# Minibinder variants against the FHA domain-containing protein FhaB

Target, FhaB from the Terrabacteria group: MDTSRGQIIVQLQGATVQTVDLTADSLTIGRVPDNGLVLPIPPVSRHHAELRLTAQGPVITDLGSTNGTYVGGVRLVAHQEFPLIPGIPVQIGPFVLTYSPT

Starting minibinder, 79 residues: QEEELEALRIILQFFEAYRKLRAELGEDEEIEWEDDDDDFIWDPNYSMAEIVEIFKKYFPKILKALKRKLAKKKKKKKQ

The predicted pose of the binder on its target:
Amino acid sequence: MDTSRGQIIVQLQGATVQTVDLTADSLTIGRVPDNGLVLPIPPVSRHHAELRLTAQGPVITDLGSTNGTYVGGVRLVAHQEFPLIPGIPVQIGPFVLTYSPT
Amino acid sequence: QEEELEALRIILQFFEAYRKLRAELGEDEEIEWEDDDDDFIWDPNYSMAEIVEIFKKYFPKILKALKRKLAKKKKKKKQ
């Protein structure tokens, strides 16, 4: 049963360009179209990051990206899960992603 | 500020075009797509106009791949 667990708001230069509902247990993020969240420009890796919905809330994992994934200005360690906190920005290339639980 | 708003509007049009093509193709349809090597390092000091130029250079490739897949799907559904 797919139930919305909130959404990811994608911004570029402070303007919302995409909003994605979190209905599956995982969401891949990258520049190519086989990702669940597609950020289609070269500064984003083909398979850049993965978001998983856990019992404790969503977590994000960088998949060894070229330019990195930043949370609150701090670069994530590749392949290490990090909690998504509402209002704390995640940066992937020029995009800023924010988790909104409702 | 009018120039920044115009640049943003162009980027939003790209995302809208992508969503329309994706909706016609089907959200579950898998796209096989190989892109070329890319050593583009992100520079946070890019202006909105420079970001638009990056989008204009790359976005047509992804839209073209979706259009090609959609055309193939239409041929297969011809019964």

The site on FhaB combined hydrophobic strand residues (L12, V17, V38, F95), proline-rich loops (P33, P40 to P43, P94) and a polar, basic patch (R31, S45, R46, T66, N67). The binder covered it with two helices and the long, acidic loop between them. All structures and binding outcomes described here were computed, and none was measured in an experiment.

## Variant 1

The mutations were R to F at position 19, a first-helix site without steady target contact, and D to E at position 36, a loop site that grazed target R31 and R46. The modelled interface was essentially unchanged, and the starting design remained the current lead. Binder F19 met target Q18, but binder F15 lost that contact, possibly cancelling the gain.

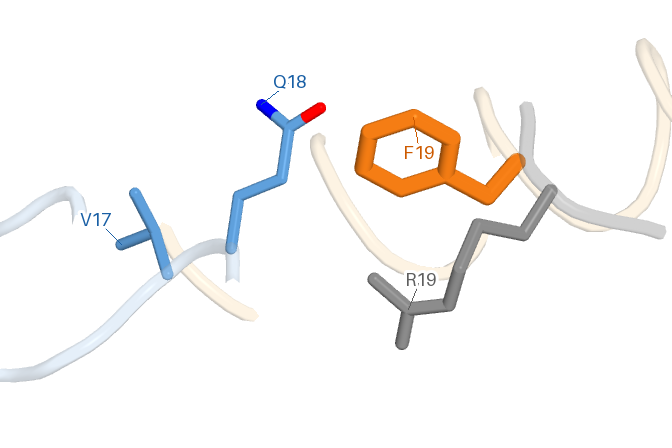
R to F at position 19, with the old side chain gray, the new one orange, and target V17 and Q18 blue. The close-ups each come from a single predicted structure, whose polar contacts are dashed; the text follows the consensus of the predictions, so the two can differ.

## Variant 2

I to T at position 31 altered a loop residue resting on target P33. The modelled interface deteriorated, and the binder could not be placed reliably. Threonine's polar hydroxyl probably suited the proline ring poorly.

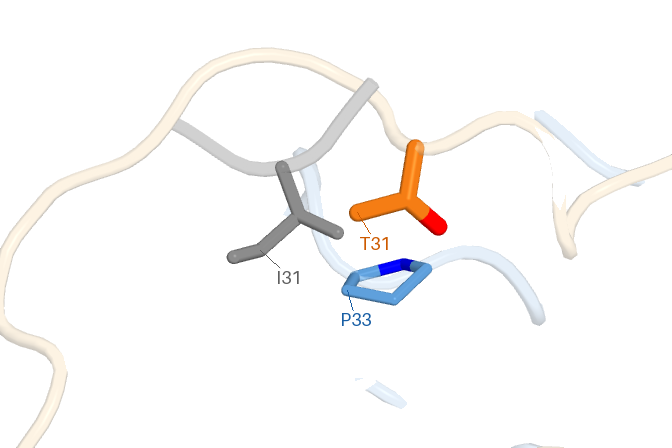
I to T at position 31 near target P33, overlaid on the earlier pose.

## Variant 3

In the second helix, I to A at position 51 replaced a residue touching target L12 and Q13, and F to I at position 55 replaced one touching target I41 and F95. Together they made the modelled interface deteriorate, leaving no dependable pose. Lost hydrophobic bulk was a likely cause, though neither mutation was tested alone.

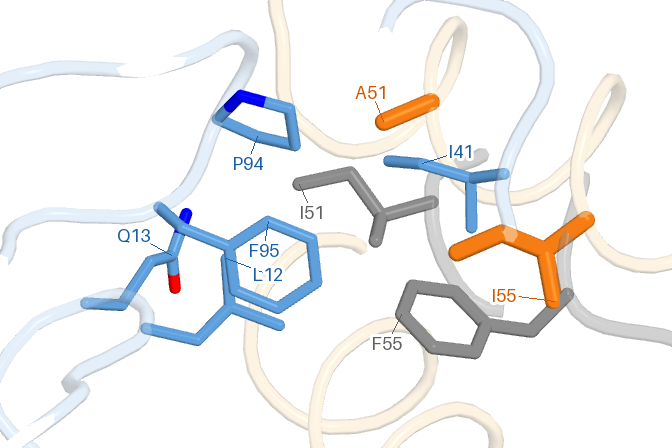
I to A at position 51 and F to I at position 55, with target L12, Q13, I41 and F95.

## Variant 4

D to G at position 38 removed a loop carboxylate that formed a salt bridge with target R31. The modelled interface deteriorated, and the binding arrangement became uncertain. Both the missing charge and glycine's flexibility may have contributed.

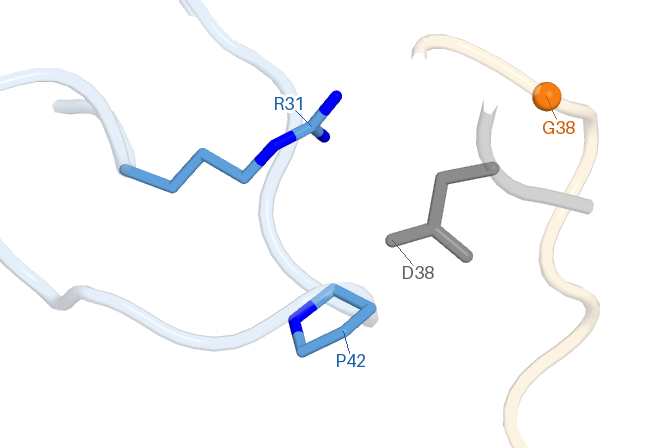
D to G at position 38, with target R31 and P42.

## Variant 5

W to Y at position 42 changed a loop residue lying against target P43, G93 and P94, while Y to F at position 58 changed a second-helix residue hydrogen-bonded to target R31. The modelled interface held level, and neither was kept. Binder Y42 retained the packing and exchanged a hydrogen bond to target G93 for a backbone bond to N67. Binder F58 still lay against target R31, suggesting that the ring mattered more than the hydroxyl.

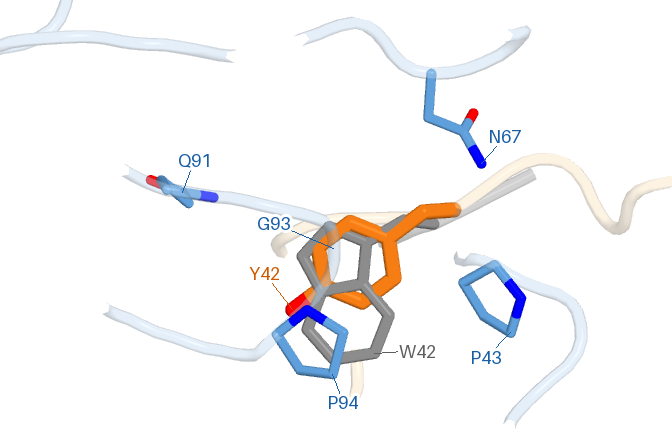
W to Y at position 42, with target P43, N67, G93 and P94.

## Variant 6

F to Y at position 55 added a hydroxyl to the ring contacting target I41 and F95. This caused the modelled interface to deteriorate, and no reliable pose emerged. The hydrophobic patch probably lacked room or a hydrogen-bonding partner for the hydroxyl.

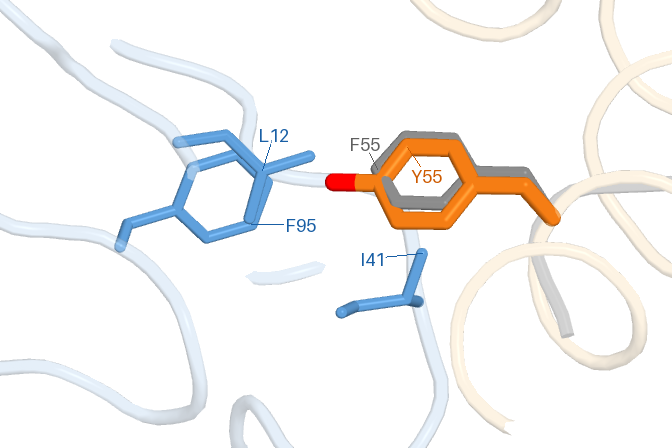
F to Y at position 55, with target L12, I41 and F95.

## Variant 7

R to N at position 22, where the first helix brushed target P33, accompanied F to M at position 40, where the loop covered target P42 and P43. Little changed in the modelled interface, and the current lead stood. Binder N22 made no steady contact. Binder M40 covered both prolines and added backbone hydrogen bonds to target P42 and N67, so an aromatic ring seemed unnecessary there.

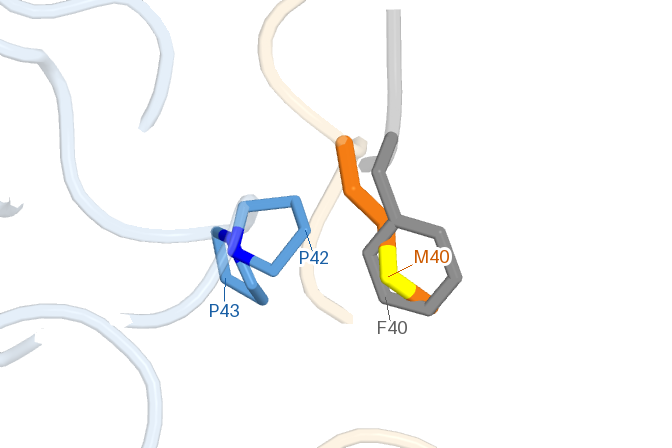
F to M at position 40, with target P42 and P43.

## Variant 8

Y to F at position 18 took the hydroxyl off a first-helix ring touching target V38. The modelled interface stayed about the same, and the mutation was not adopted. Phenylalanine kept the contact, which apparently depended on the ring.

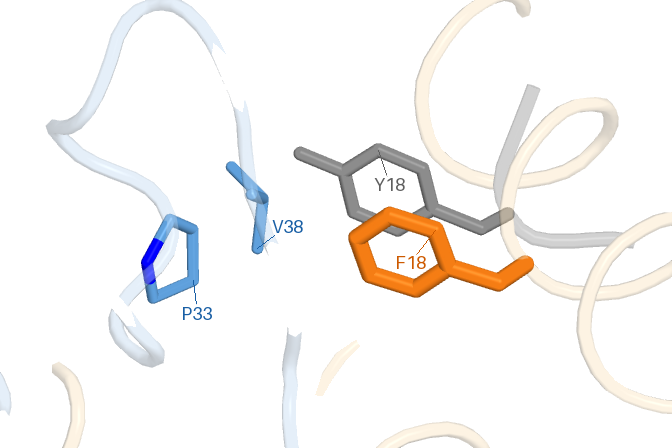
Y to F at position 18, with target P33 and V38.

## Variant 9

I to M at position 54 changed a second-helix residue sitting on target I41 and P42. The modelled interface improved, and this variant became the current lead. Methionine also reached target P43, suggesting that a longer, unbranched chain followed the proline surface better. The binder loop gained hydrogen bonds to target R31 and S45, but these had appeared without benefit in variants 5 and 7.

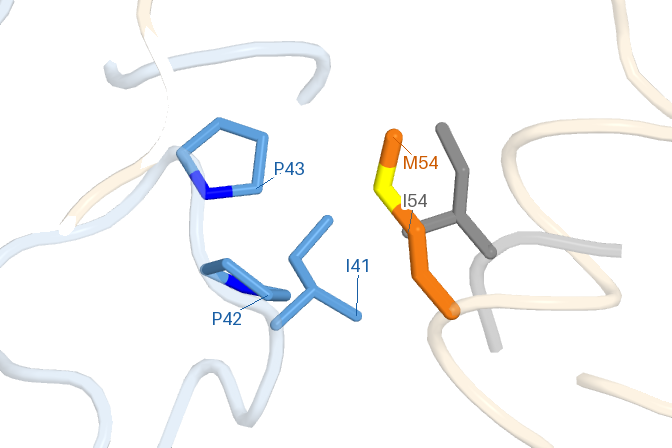
I to M at position 54, with target I41, P42 and P43.

## Variant 10

M to T at position 48 shortened a second-helix side chain contacting target Q13. With the modelled interface about as before, methionine was retained. Threonine only grazed target Q13, while binder I51 regained contact with target L12, perhaps compensating.

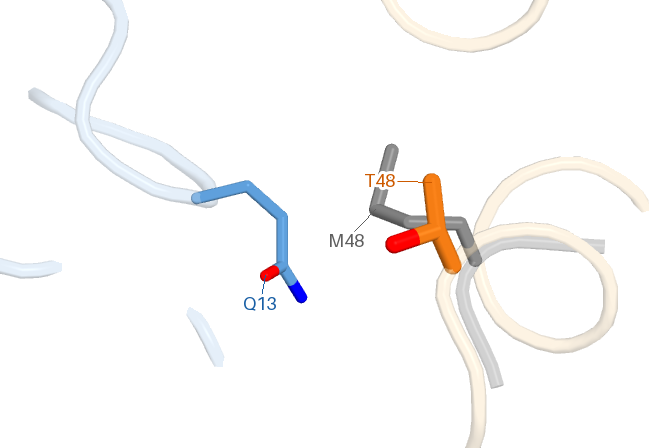
M to T at position 48, with target Q13.

## Variant 11

D to E at position 35 lengthened a loop residue salt-bridged to target R31, and I to V at position 51 trimmed one lightly touching target L12 and P94. The modelled interface neither improved nor deteriorated appreciably, and both were set aside. Valine kept the light contacts, whereas glutamate had no steady partner, so this salt bridge appeared dispensable.

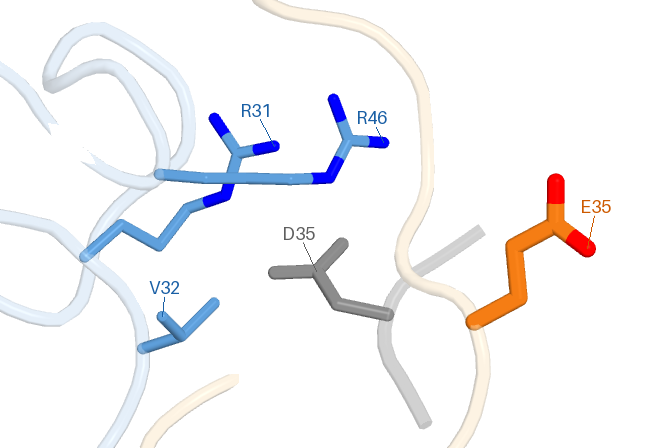
D to E at position 35, with target R31, V32 and R46.

## Variant 12

D to N at position 43 neutralized a loop residue with no lasting target contact. The modelled interface was comparable, leaving the current lead in place. Asparagine found no partner either, which probably explained the indifference.

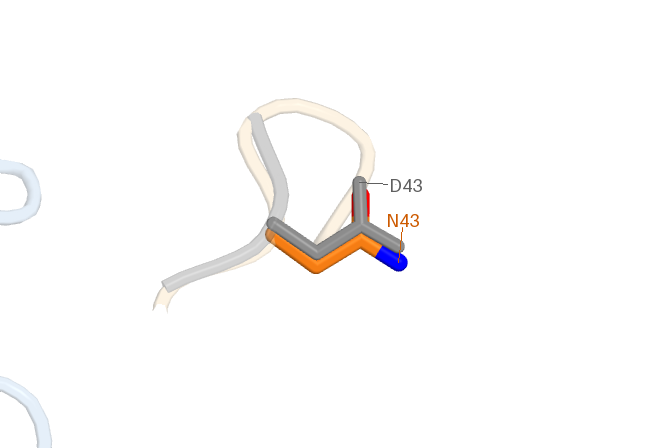
D to N at position 43, with no target residue close enough to draw.

## Variant 13

D to T at position 39 replaced a loop residue that formed a salt bridge with target R31 and hydrogen bonds with S45 and T66. The modelled interface improved, making this the current lead. Threonine itself made no steady contact, but binder D38 now engaged target R31, S45 and the backbone of R46. Removing one of several adjacent negative charges may have let the loop settle more favorably.

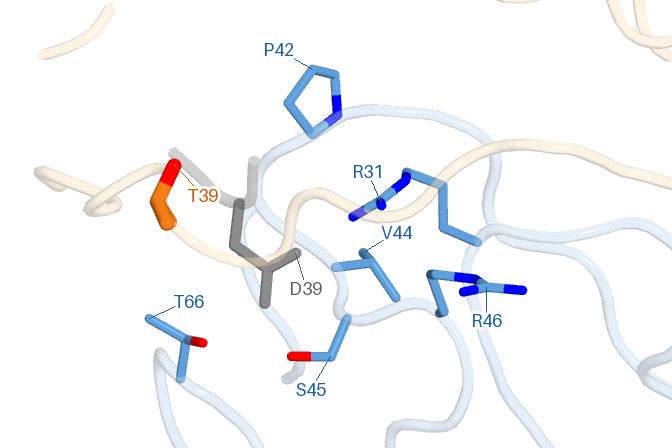
D to T at position 39, with target R31, S45, R46 and T66.

## Variant 14

W to M at position 33 changed a loop residue covering target V32 and P33, and E to A at position 53 changed a second-helix residue without steady target contact. The pair improved the modelled interface and was carried forward. Binder M33 stayed on target P33, alanine remained unengaged, and binder Y58 gained packing against target I41 and P42. A small repositioning may have helped, but neither mutation could be credited alone.

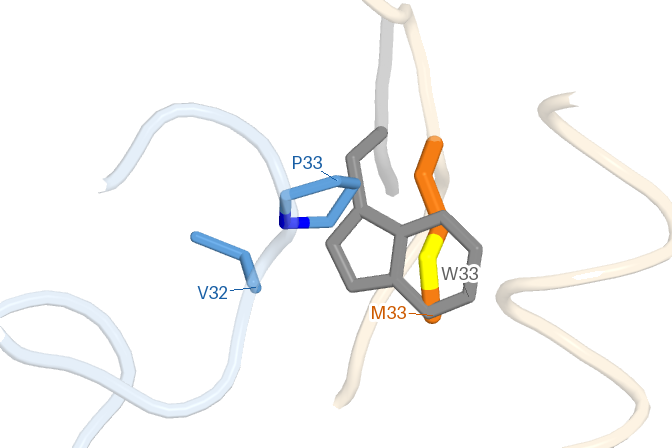
W to M at position 33, with target V32 and P33.

## Variant 15

I to V at position 31 and I to V at position 62 trimmed loop and second-helix residues touching target P33, the latter also touching P40. The modelled interface improved, and both entered the current lead. Each valine contacted target P33, and binder F15 regained target F95. Smaller nonpolar groups perhaps allowed better seating, although their separate effects were unknown. Unlike the similarly shaped threonine, valine kept position 31 hydrophobic.

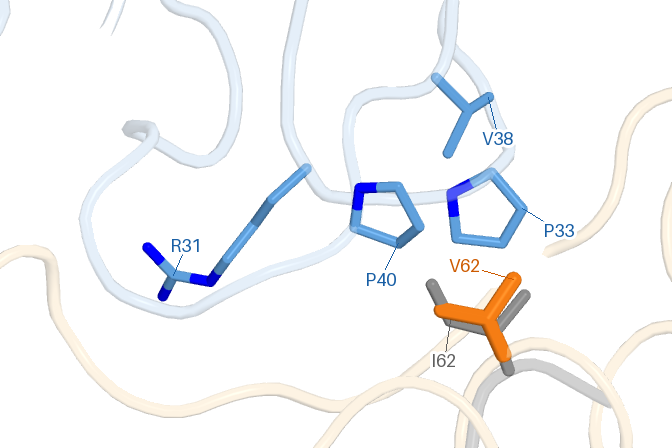
I to V at position 62, with target P33 and P40.

## Variant 16

E to N at position 34, a loop site with no steady target partner, came with F to Y at position 59, a second-helix site against target P40. The modelled interface deteriorated sharply, and both were discarded. Asparagine made no steady contact and tyrosine still met target P40, but binder F55 lost target L12 and I41. The hydroxyl may have disturbed nearby packing, though the lost loop charge could also have mattered.

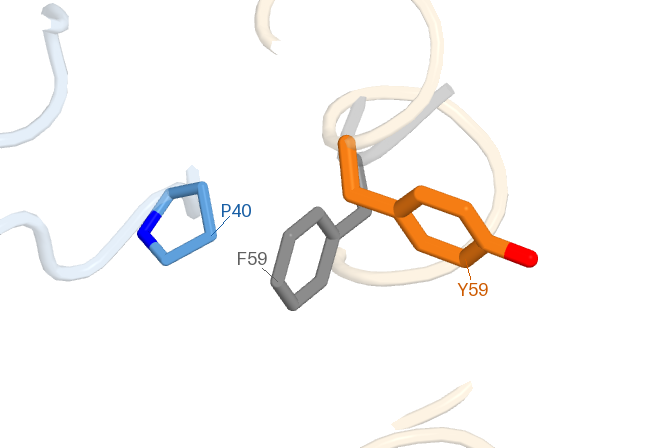
F to Y at position 59, with target P40.

## Variant 17

W to M at position 42 replaced the ring system spanning target P43, N67, G93 and P94. A large deterioration of the modelled interface followed, so tryptophan stayed. Methionine no longer reached target P94, and binder D37 lost its salt bridge to target R46. Given the tolerance of tyrosine in variant 5, this surface probably needed a broad aromatic face.

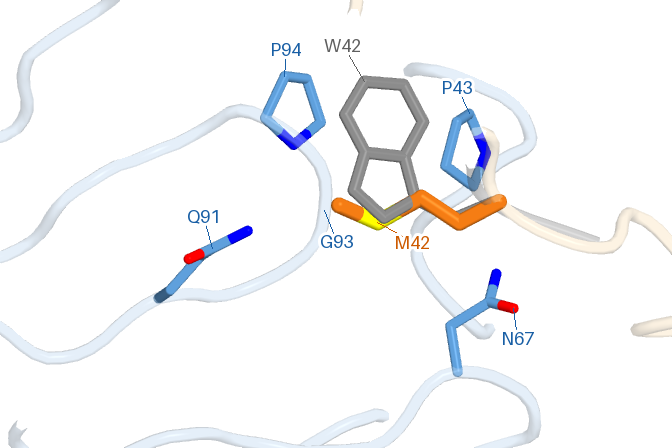
W to M at position 42, with target P43, N67, G93 and P94.

## Variant 18

D to N at position 43 was tried again, in a current lead where the aspartate still lacked steady target contact. The modelled interface showed no clear change, and the mutation was left out. Asparagine was equally unengaged, suggesting that charge mattered little there.

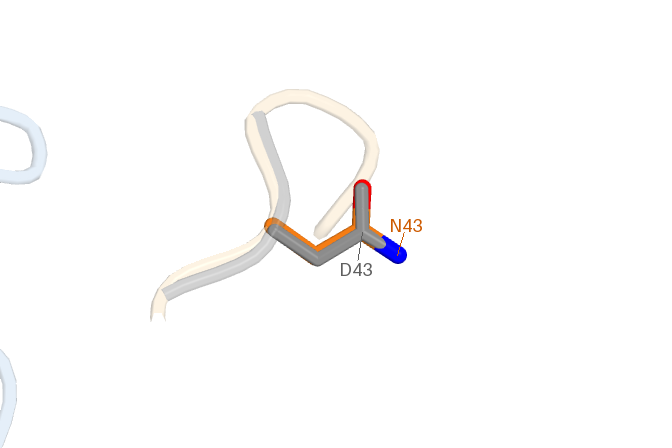
D to N at position 43, with no target residue in view.

## The final design and what FhaB favored

Variant 15 was the best overall, with a confidently predicted interface greatly improved over the start. It carried I to V at positions 31 and 62, W to M at position 33, D to T at position 39, E to A at position 53 and I to M at position 54.

Final sequence: QEEELEALRIILQFFEAYRKLRAELGEDEEVEMEDDDDTFIWDPNYSMAEIVAMFKKYFPKVLKALKRKLAKKKKKKKQ

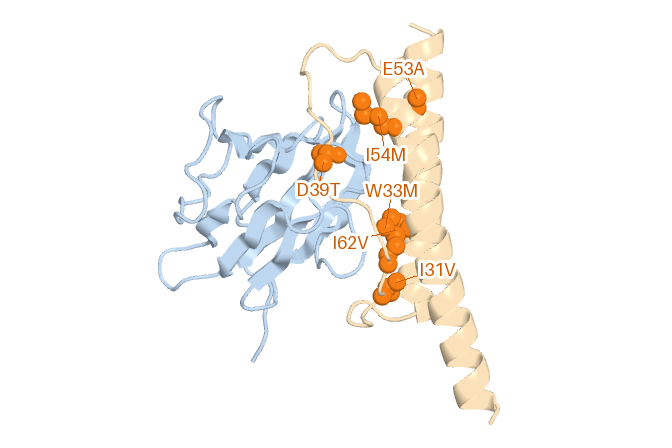
The final complex, with the target pale blue, the binder pale orange and the mutated side chains as orange spheres.

The predictions favored a hydrophobic binder face, with F15 and F55 against target F95 and its neighbors, an aromatic at position 42 over target P43 and P94, and methionine at position 54 reaching target I41 and P43. Around target P33, they favored modest nonpolar side chains at binder positions 31, 33 and 62. Target R31 and R46 were best matched by an acidic binder loop that kept D38 but had threonine at position 39. Binder positions 18, 40, 43, 48 and 58 tolerated the substitutions tried.

The predictions argued against threonine at binder position 31, glycine at 38, loss of the ring at 42 and tyrosine at 55. Shrinking positions 51 and 55 together was also disfavored, as was combining asparagine at 34 with tyrosine at 59.